Nanobody variants against a bacterial DUF2185 domain-containing protein

A tryptophan one place from the end of the chain was the most distinctive residue of the site on this target, a bacterial DUF2185 domain-containing protein. The site also took in strands, acidic loops and two helical glutamates. Every structure and binding outcome here was computed, and none was measured.

Target sequence: MSWKFLDPPNVAVITHRQIMKGEEWIAYVSHDDDDGCWQFLGPGDAREEDASIVGLKEIFDLDNSIGELADLPEGWHAWREAPSAPWRRGKTDWR

Starting nanobody: DVQLVESGGGLVQAGGSLRLSCAASGFTISKWVMYWGRQAPGKGREWVSGIDSDPDGKAYASSVKGRFTISRDNAKNTLYLQMNNLKPEDTALYYCAKLRVGVKHGGGSVFISYWGQGTQVTVSS

Predicted structure:
């Protein structure tokens, strides 16, 4: 499987522990324009103490569908209504 | 009030070492994701290293792994970046950041960064 992201597989990204434990699915992705970092978040509310730093490949191995977002520009976010629903994307305008 | 103050930058020859400090006030650093980033002239911003609330939760960019070590001193409420075997390509403004959880309009969580002002590191060949 070819790597679709411009970022290397071991780039650090932000998520929360519920995703890494398999308790939540990835519902929201942000490619932040302030530092170029990616975030991968679930449908529920995350708390500060649950924030986790992992490699991008660890997220991809949990859910290959994020590969569809490899071209998501900095300053953009993506969301979906269900694990099998299509990703929707837009420019963040509230930053 | 949350405040982050970086220090410890300077001019160093290639192969040398520096330790950066990020003194935090207004929150307890052990409970939050903290990280170091850098921006070199003419380049995009680069994430360098992060640490989360789990003591084993440390991560490094591939370009610095094995040379840089992130740590924190909870008694001093201070984040550190030990930089060894420095190279000219490590020249950059280094800044620390704290994550918090925000709520975007329409619901749902997002993480928001608070940045320090940065400390300059210059590595001469």
């Amino acid at each position: 499987m070819s790597w679709k992201f411009l970022d290397p597989p071991n780039v650090a990204v932000i998520t929360h522990r519920q995703i890494m434990k398999g308790e939540e699915w990835i519902a929201y992705v942000s490619h932040d324009d302030d530092d170029g970092c990616w975030q991968f978040l679930g449908p529920g509310d995350a708390r500060e103490e649950d924030a986790s730093i992992v490699g991008l490949k660890e997220i991809f191995d949990l859910d290959n569908s994020i590969g569809e977002l490899a071209d998501l520009p900095e300053g953009w976010h993506a969301w979906r209504e269900a694990p099998s629903a299509p990703w929707r994307r837009g420019k963040t305008d509230w930053r | 009030d949350v405040q982050l103050v970086e220090s410890g930058g300077g001019l160093v020859q290639a192969g040398g070492s520096l330790r950066l400090s990020c003194a935090a006030s207004g929150f307890t650093i052990s409970k939050w994701v903290m990280y170091w980033g850098r921006q070199a002239p003419g380049k995009g911003r680069e994430w360098v290293s992060g640490i989360d609330s789990d003591p084993d939760g440390k991560a490094y960019a591939s370009s610095v792994k094995g040379r840089f070590t992130i740590s924190r001193d909870n008694a001093k409420n201070t984040l550190y970046l030990q930089m060894n075997n420095l190279k000219p390509e490590d020249t950059a403004l280094y800044y620390c950041a704290k994550l918090r959880v925000g709520v975007k309009h329409g619901g749902g969580s997002v993480f928001i960064s608070y940045w320090g002002q940065g400390t300059q590191v210059t590595v001469s060949s």

Numbering ran sequentially along each chain. Each design was made from the best so far, the incumbent, which at first was the starting nanobody.

The CDR3 mutation p.Lys104Phe was predicted to make the binder neither tighter nor looser. The ring kept lysine's packing on target Tyr28 and added target His77, while binder Ser109 lost its packing on target Asp45 and Ala46. Gains and losses may have cancelled, and Lys104 stayed.

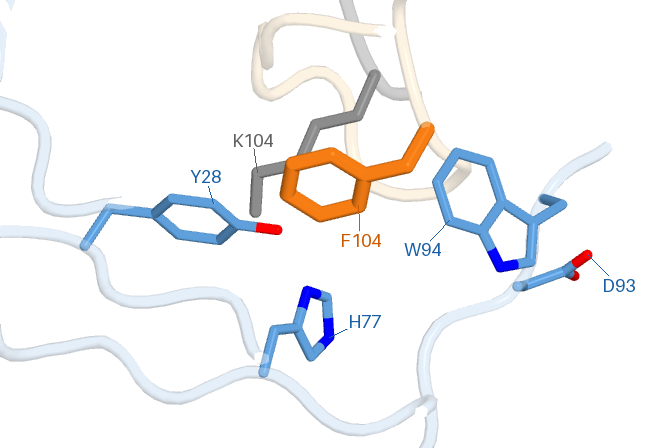
The p.Lys104Phe site with target Tyr28, His77 and Trp94, showing the old side chain in gray, the new one in orange and target residues in blue. Each close-up shows one of several predicted models, with close polar atoms joined by dashes; a bond that most other predictions lack is treated as absent in the text.

With p.Asp52Glu installed in CDR2, the nanobody was modelled as an equivalent binder. Aspartate had only grazed the target, whereas the longer glutamate hydrogen-bonded to target Ser52 and the backbone of Ile53. The cost of ordering a flexible, charged side chain may have offset those bonds, and the mutation was not kept.

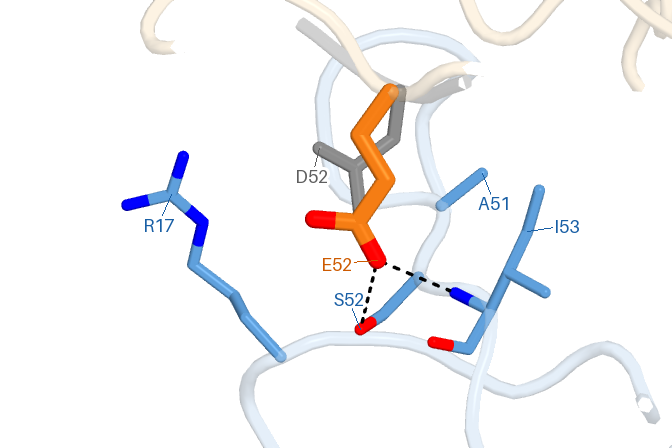
The p.Asp52Glu site with target Arg17, Ala51, Ser52 and Ile53.

For predicted binding, p.Phe111Thr in CDR3 was harmful. Phenylalanine had nestled among target Ile14, Gln39, Leu41, Ala46 and Ala51, its backbone hydrogen-bonded to Gln39. The variant could not be placed reliably on the target, so its contacts were unknown. A small polar residue presumably could not fill this mostly hydrophobic patch.

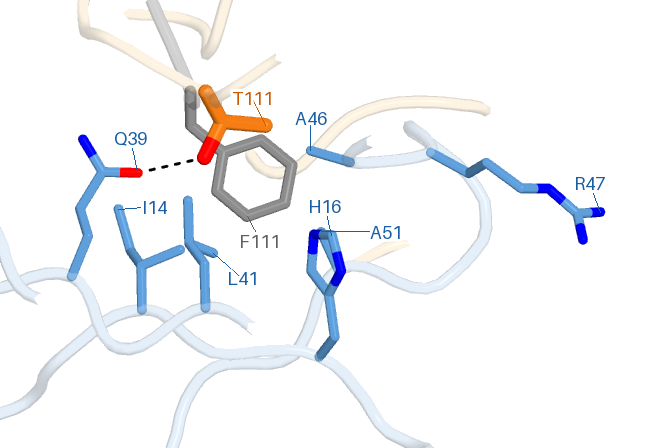
The p.Phe111Thr site with target Ile14, Gln39, Leu41, Ala46 and Ala51.

Following p.Arg100Gln + p.Phe111Val, both in CDR3, the binder was expected to bind less tightly. Again no dependable bound arrangement emerged. Binder Arg100 had merely brushed target Glu48, so loss of the ring was the likelier cause, in line with the threonine result, although neither mutation was tried alone.

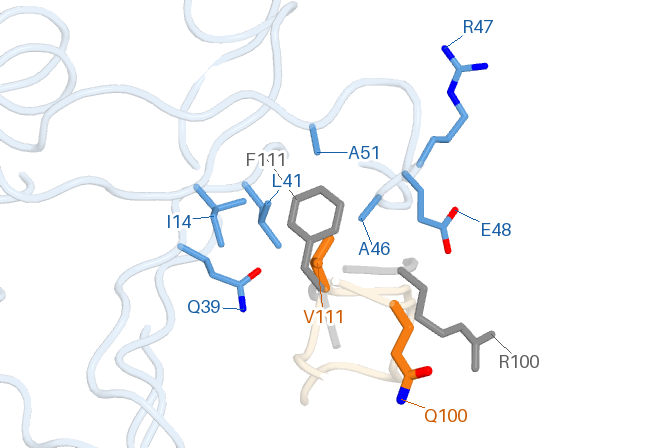
The p.Arg100Gln + p.Phe111Val sites with target Ile14, Leu41, Glu48 and Ala51.

The CDR1 variant p.Trp32Tyr was predicted to bind far more tightly than the incumbent and replaced it. Tryptophan had lain against target Glu48 alone, while tyrosine met both helical glutamates, Glu48 and Glu49. Binder Val33 also reached target Ser52, and binder Trp47 and Lys104 gained hydrogen bonds to the backbones of target Asp35 and Gly42, respectively. The smaller, hydroxyl-bearing ring may have suited the acidic helix and let the whole nanobody seat better.

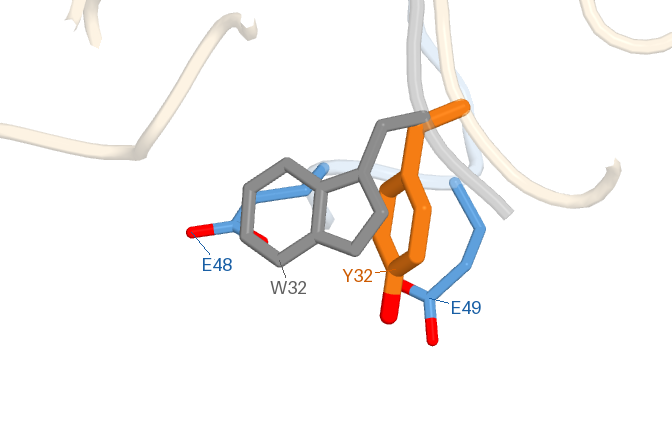
The p.Trp32Tyr site with target Glu48 and Glu49.

By the model's reckoning, the CDR2 variant p.Gly57Ile was a stronger binder, and the mutation was carried forward with Tyr32. Glycine had made no lasting contact, and isoleucine only skimmed target Ile53. A little hydrophobic cover may have helped, but so light a touch did not fully explain the gain.

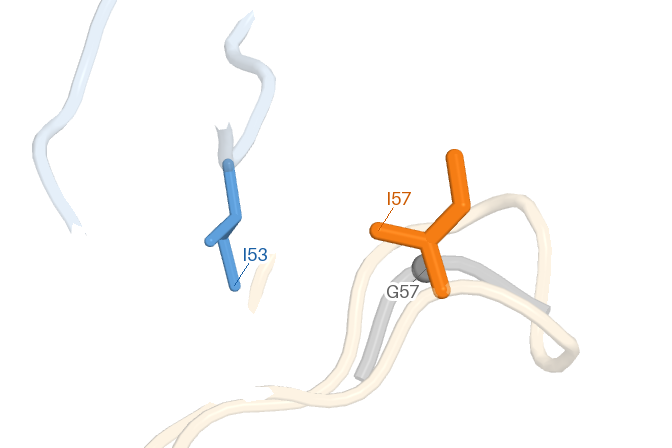
The p.Gly57Ile site with target Ile53.

In CDR3, p.Val103Ala left predicted binding neither tighter nor looser. Valine and alanine alike made only glancing contact with target Trp94, the tryptophan near the chain's end, suggesting that valine's extra methyl groups did little. The incumbent stood.

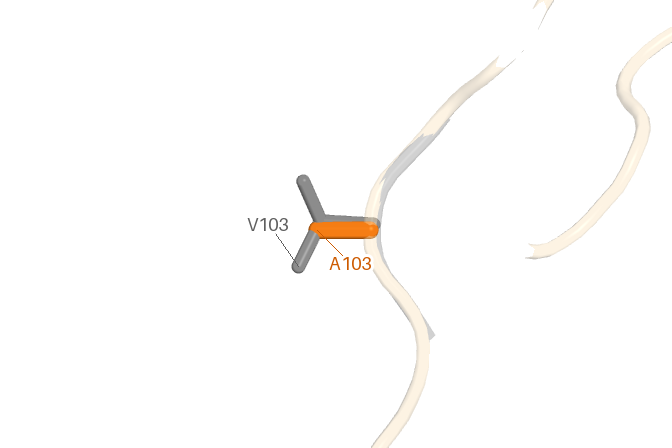
The p.Val103Ala site, with no target residue near enough to be drawn.

With p.Arg100Lys + p.Val110Ala installed in CDR3, the nanobody was modelled as an inferior binder. Lysine, like arginine, scarcely met target Glu48. Binder Val110 had rested on target Leu41 and Trp94, and alanine exchanged Leu41 for Tyr28. Despite some new packing elsewhere, binder Lys104 and Ser109 both lost hydrogen bonds to the backbone of target Gly44. The smaller residue at 110 may have let the loop shift, but the two mutations were not separated.

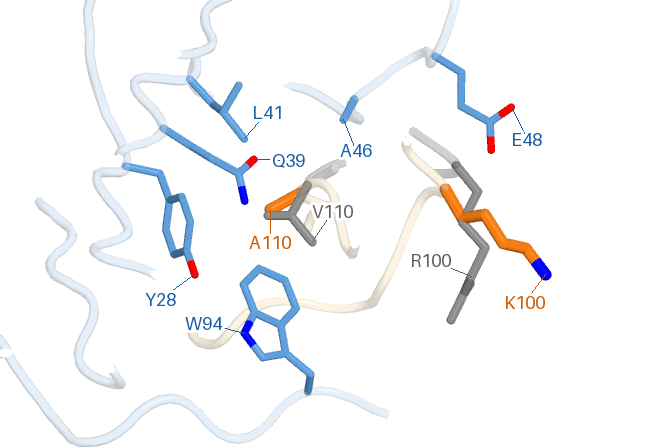
The p.Arg100Lys + p.Val110Ala sites with target Tyr28, Leu41, Glu48 and Trp94.

For computed binding, p.Val33Trp + p.Lys104Ile was very harmful. In CDR1, tryptophan covered the same target strand residues as valine, Ala51, Ser52 and Ile53. In CDR3, isoleucine kept target Tyr28 and added Trp94, but could not replace lysine's hydrogen bonds to the backbones of Gly42 and Gly44. Binder Tyr32 also left target Glu49, and binder Trp47 and Asp52 lost hydrogen bonds. Crowding at 33, the missing donor at 104, or both could have been responsible.

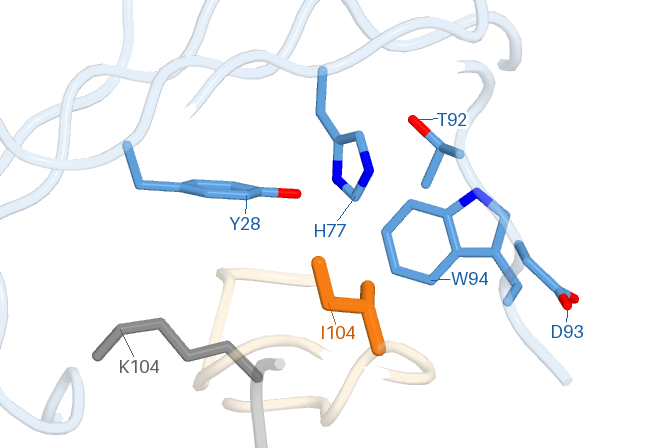
The p.Lys104Ile site, with the old binder laid onto the new pose, beside target Tyr28, His77, Asp93 and Trp94.

Following p.His105Pro in CDR3, the binder was expected to bind about as tightly as the incumbent. Histidine had leaned on target His77 and Trp79, whereas proline lay on target Trp94, and binder Lys104 lost its hydrogen bond to target Gly44. This looked like an even trade of aromatic partners, and the incumbent was unchanged.

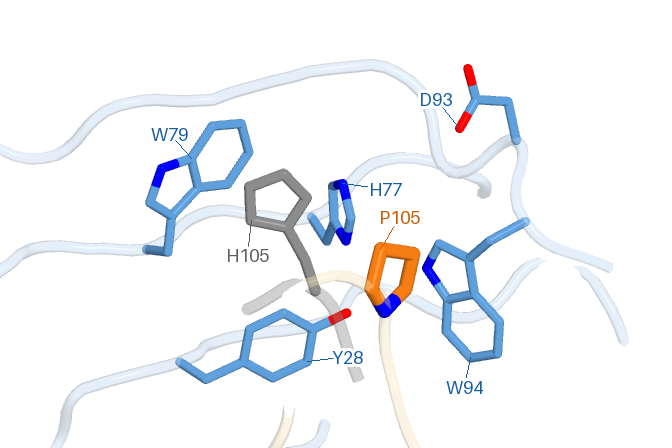
The p.His105Pro site with target His77, Trp79 and Trp94.

The CDR3 variant p.Ser109Thr bound about as tightly as the incumbent in the prediction and was not adopted. Threonine preserved serine's packing on target Asp45 and Ala46 and the hydrogen bond to the Ala46 backbone, but lost a main-chain bond to target Gly44. The shared hydroxyl may have been enough for this loop.

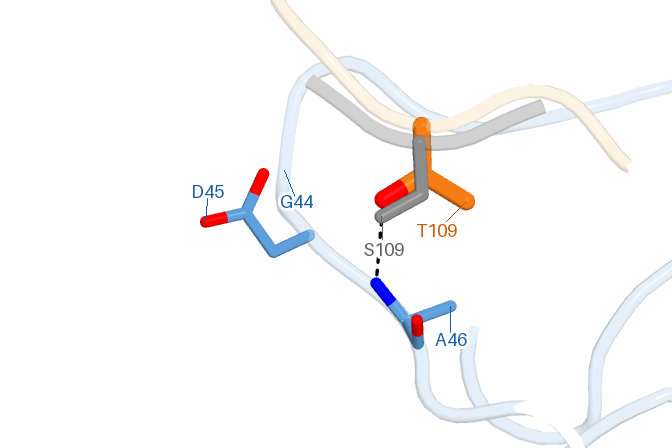
The p.Ser109Thr site with target Gly44, Asp45 and Ala46.

By the model's reckoning, the CDR3 variant p.Val101Tyr was a far weaker binder. Valine had sat against target Arg47 and Glu48. Tyrosine kept the packing and main-chain hydrogen bond with Glu48 but left Arg47, which met binder Phe111 instead, and binder Ser109 lost its bond to target Gly44. The ring was perhaps too bulky for a close fit here.

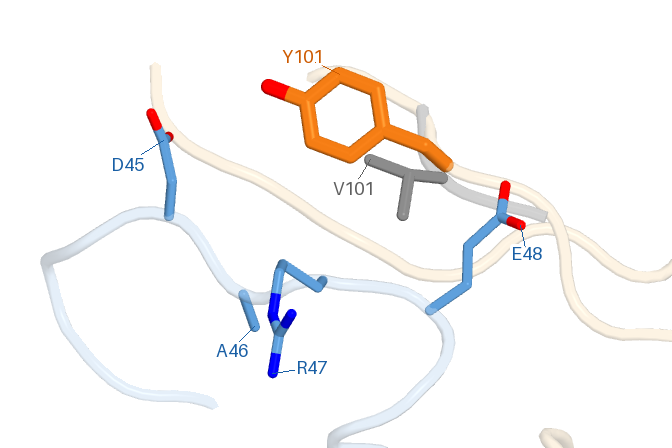
The p.Val101Tyr site with target Asp45, Ala46, Arg47 and Glu48.

At the same position, p.Val101Lys was predicted to make a looser binder. Lysine likewise held target Glu48 and gave up Arg47, and it formed no salt bridge with the glutamate. Binder Ser109 gained a hydrogen bond to target Asp45, apparently too little to compensate. Both replacements pointed to a need for a compact side chain, and Val101 stayed.

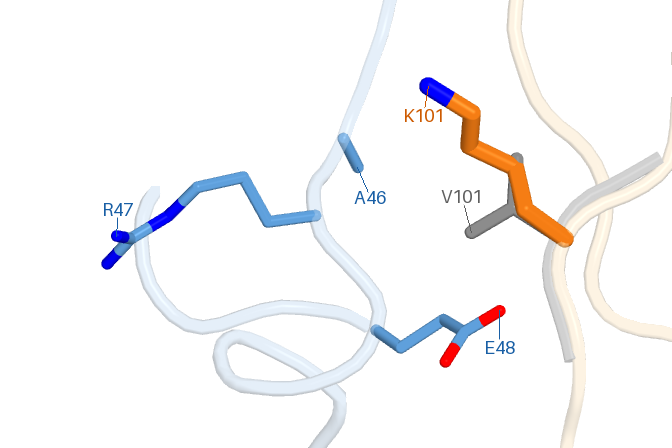
The p.Val101Lys site with target Ala46, Arg47 and Glu48.

With p.Lys104Arg + p.His105Pro installed, the nanobody was modelled as a superior binder and became the incumbent. Arginine kept target Tyr28 and the hydrogen bond to the Gly42 backbone, lost the one to Gly44, and added packing on Trp94. Proline again traded target His77 and Trp79 for Trp94, which binder Ile112 no longer touched. Since proline alone had been neutral, the gain probably came from arginine or from the pairing. A flat guanidinium group can lie against aromatic rings while donating hydrogen bonds, which may have suited this spot.

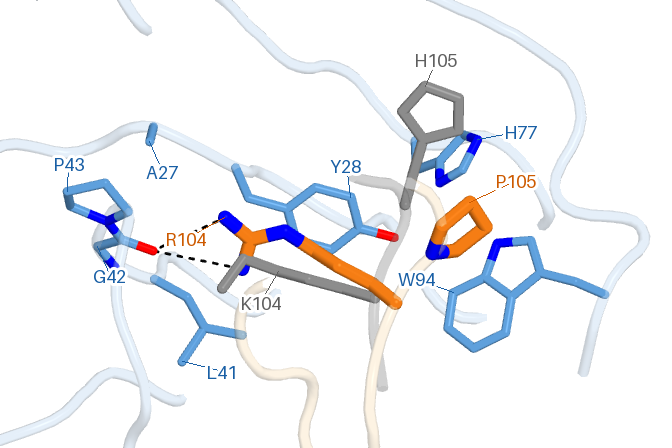
The p.Lys104Arg + p.His105Pro sites with target Tyr28, Gly42, His77 and Trp94.

For predicted binding, p.Ser113Leu in CDR3 was harmful. Both residues only brushed target Asp34 and Asp35, but binder framework residue Arg45 lost its hydrogen bond to the Asp34 backbone. A larger hydrophobic group may have sat poorly beside this acidic loop, outweighing new packing by binder Leu99 and Phe111.

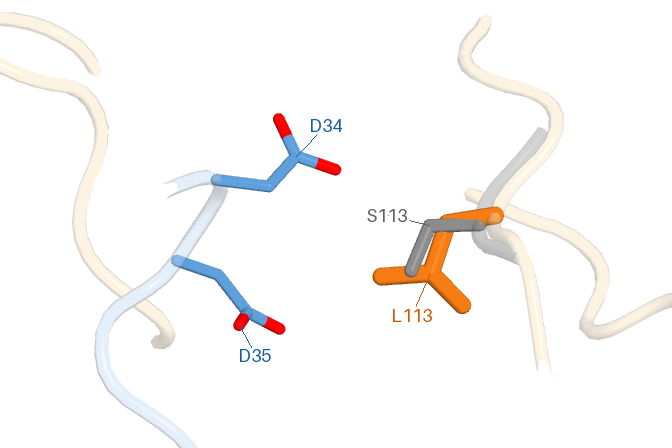
The p.Ser113Leu site with target Asp34 and Asp35.

Following p.Gly108Ala in CDR3, the binder was expected to hold the target about as tightly as the incumbent. Glycine had skirted target Pro43, Gly44 and Asp45, and alanine settled against Gly44. The methyl group seemed to fit without adding much, and it was not kept.

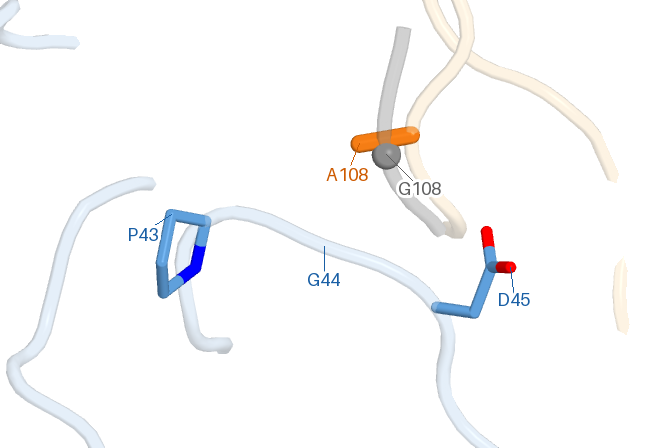
The p.Gly108Ala site with target Pro43, Gly44 and Asp45.

The best design overall carried p.Trp32Tyr + p.Gly57Ile + p.Lys104Arg + p.His105Pro. It was predicted to bind far better than the starting nanobody, with a confidently modelled interface.

Final sequence: DVQLVESGGGLVQAGGSLRLSCAASGFTISKYVMYWGRQAPGKGREWVSGIDSDPDIKAYASSVKGRFTISRDNAKNTLYLQMNNLKPEDTALYYCAKLRVGVRPGGGSVFISYWGQGTQVTVSS

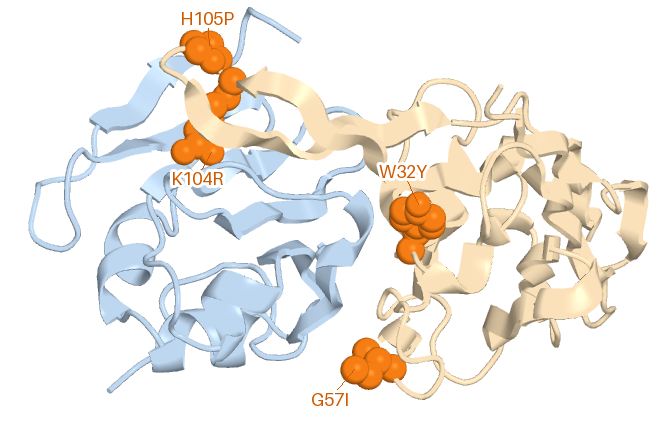
The whole final complex, with the target pale blue, the binder pale orange and the side chains that differ from the start as orange spheres.

The predictions favored a binder with Phe111 on the hydrophobic patch around target Ile14 and Leu41, Tyr32 against target Glu48 and Glu49, and compact Val101 beside Glu48. They also favored binder Ile57 near target Ile53, and Arg104 paired with Pro105 on target Trp94, the arginine also reaching Tyr28 and the Gly42 backbone. In the final model, binder Val33 covered the target strand from Ala51 to Ile53, Lys98 formed a salt bridge with target Glu48, Ser109 held the target loop from Gly44 to Ala46, and framework Arg45, Trp47 and Trp115 met target Asp34 and Asp35.

Conservative changes at binder positions 52, 103, 108 and 109 were tolerated without predicted benefit. The predictions disfavored a small residue at 111, a long or bulky one at 101, and leucine at 113. Less certainly, because each was seen only in a pair, they also argued against tryptophan at 33, isoleucine at 104, alanine at 110 and replacing Arg100.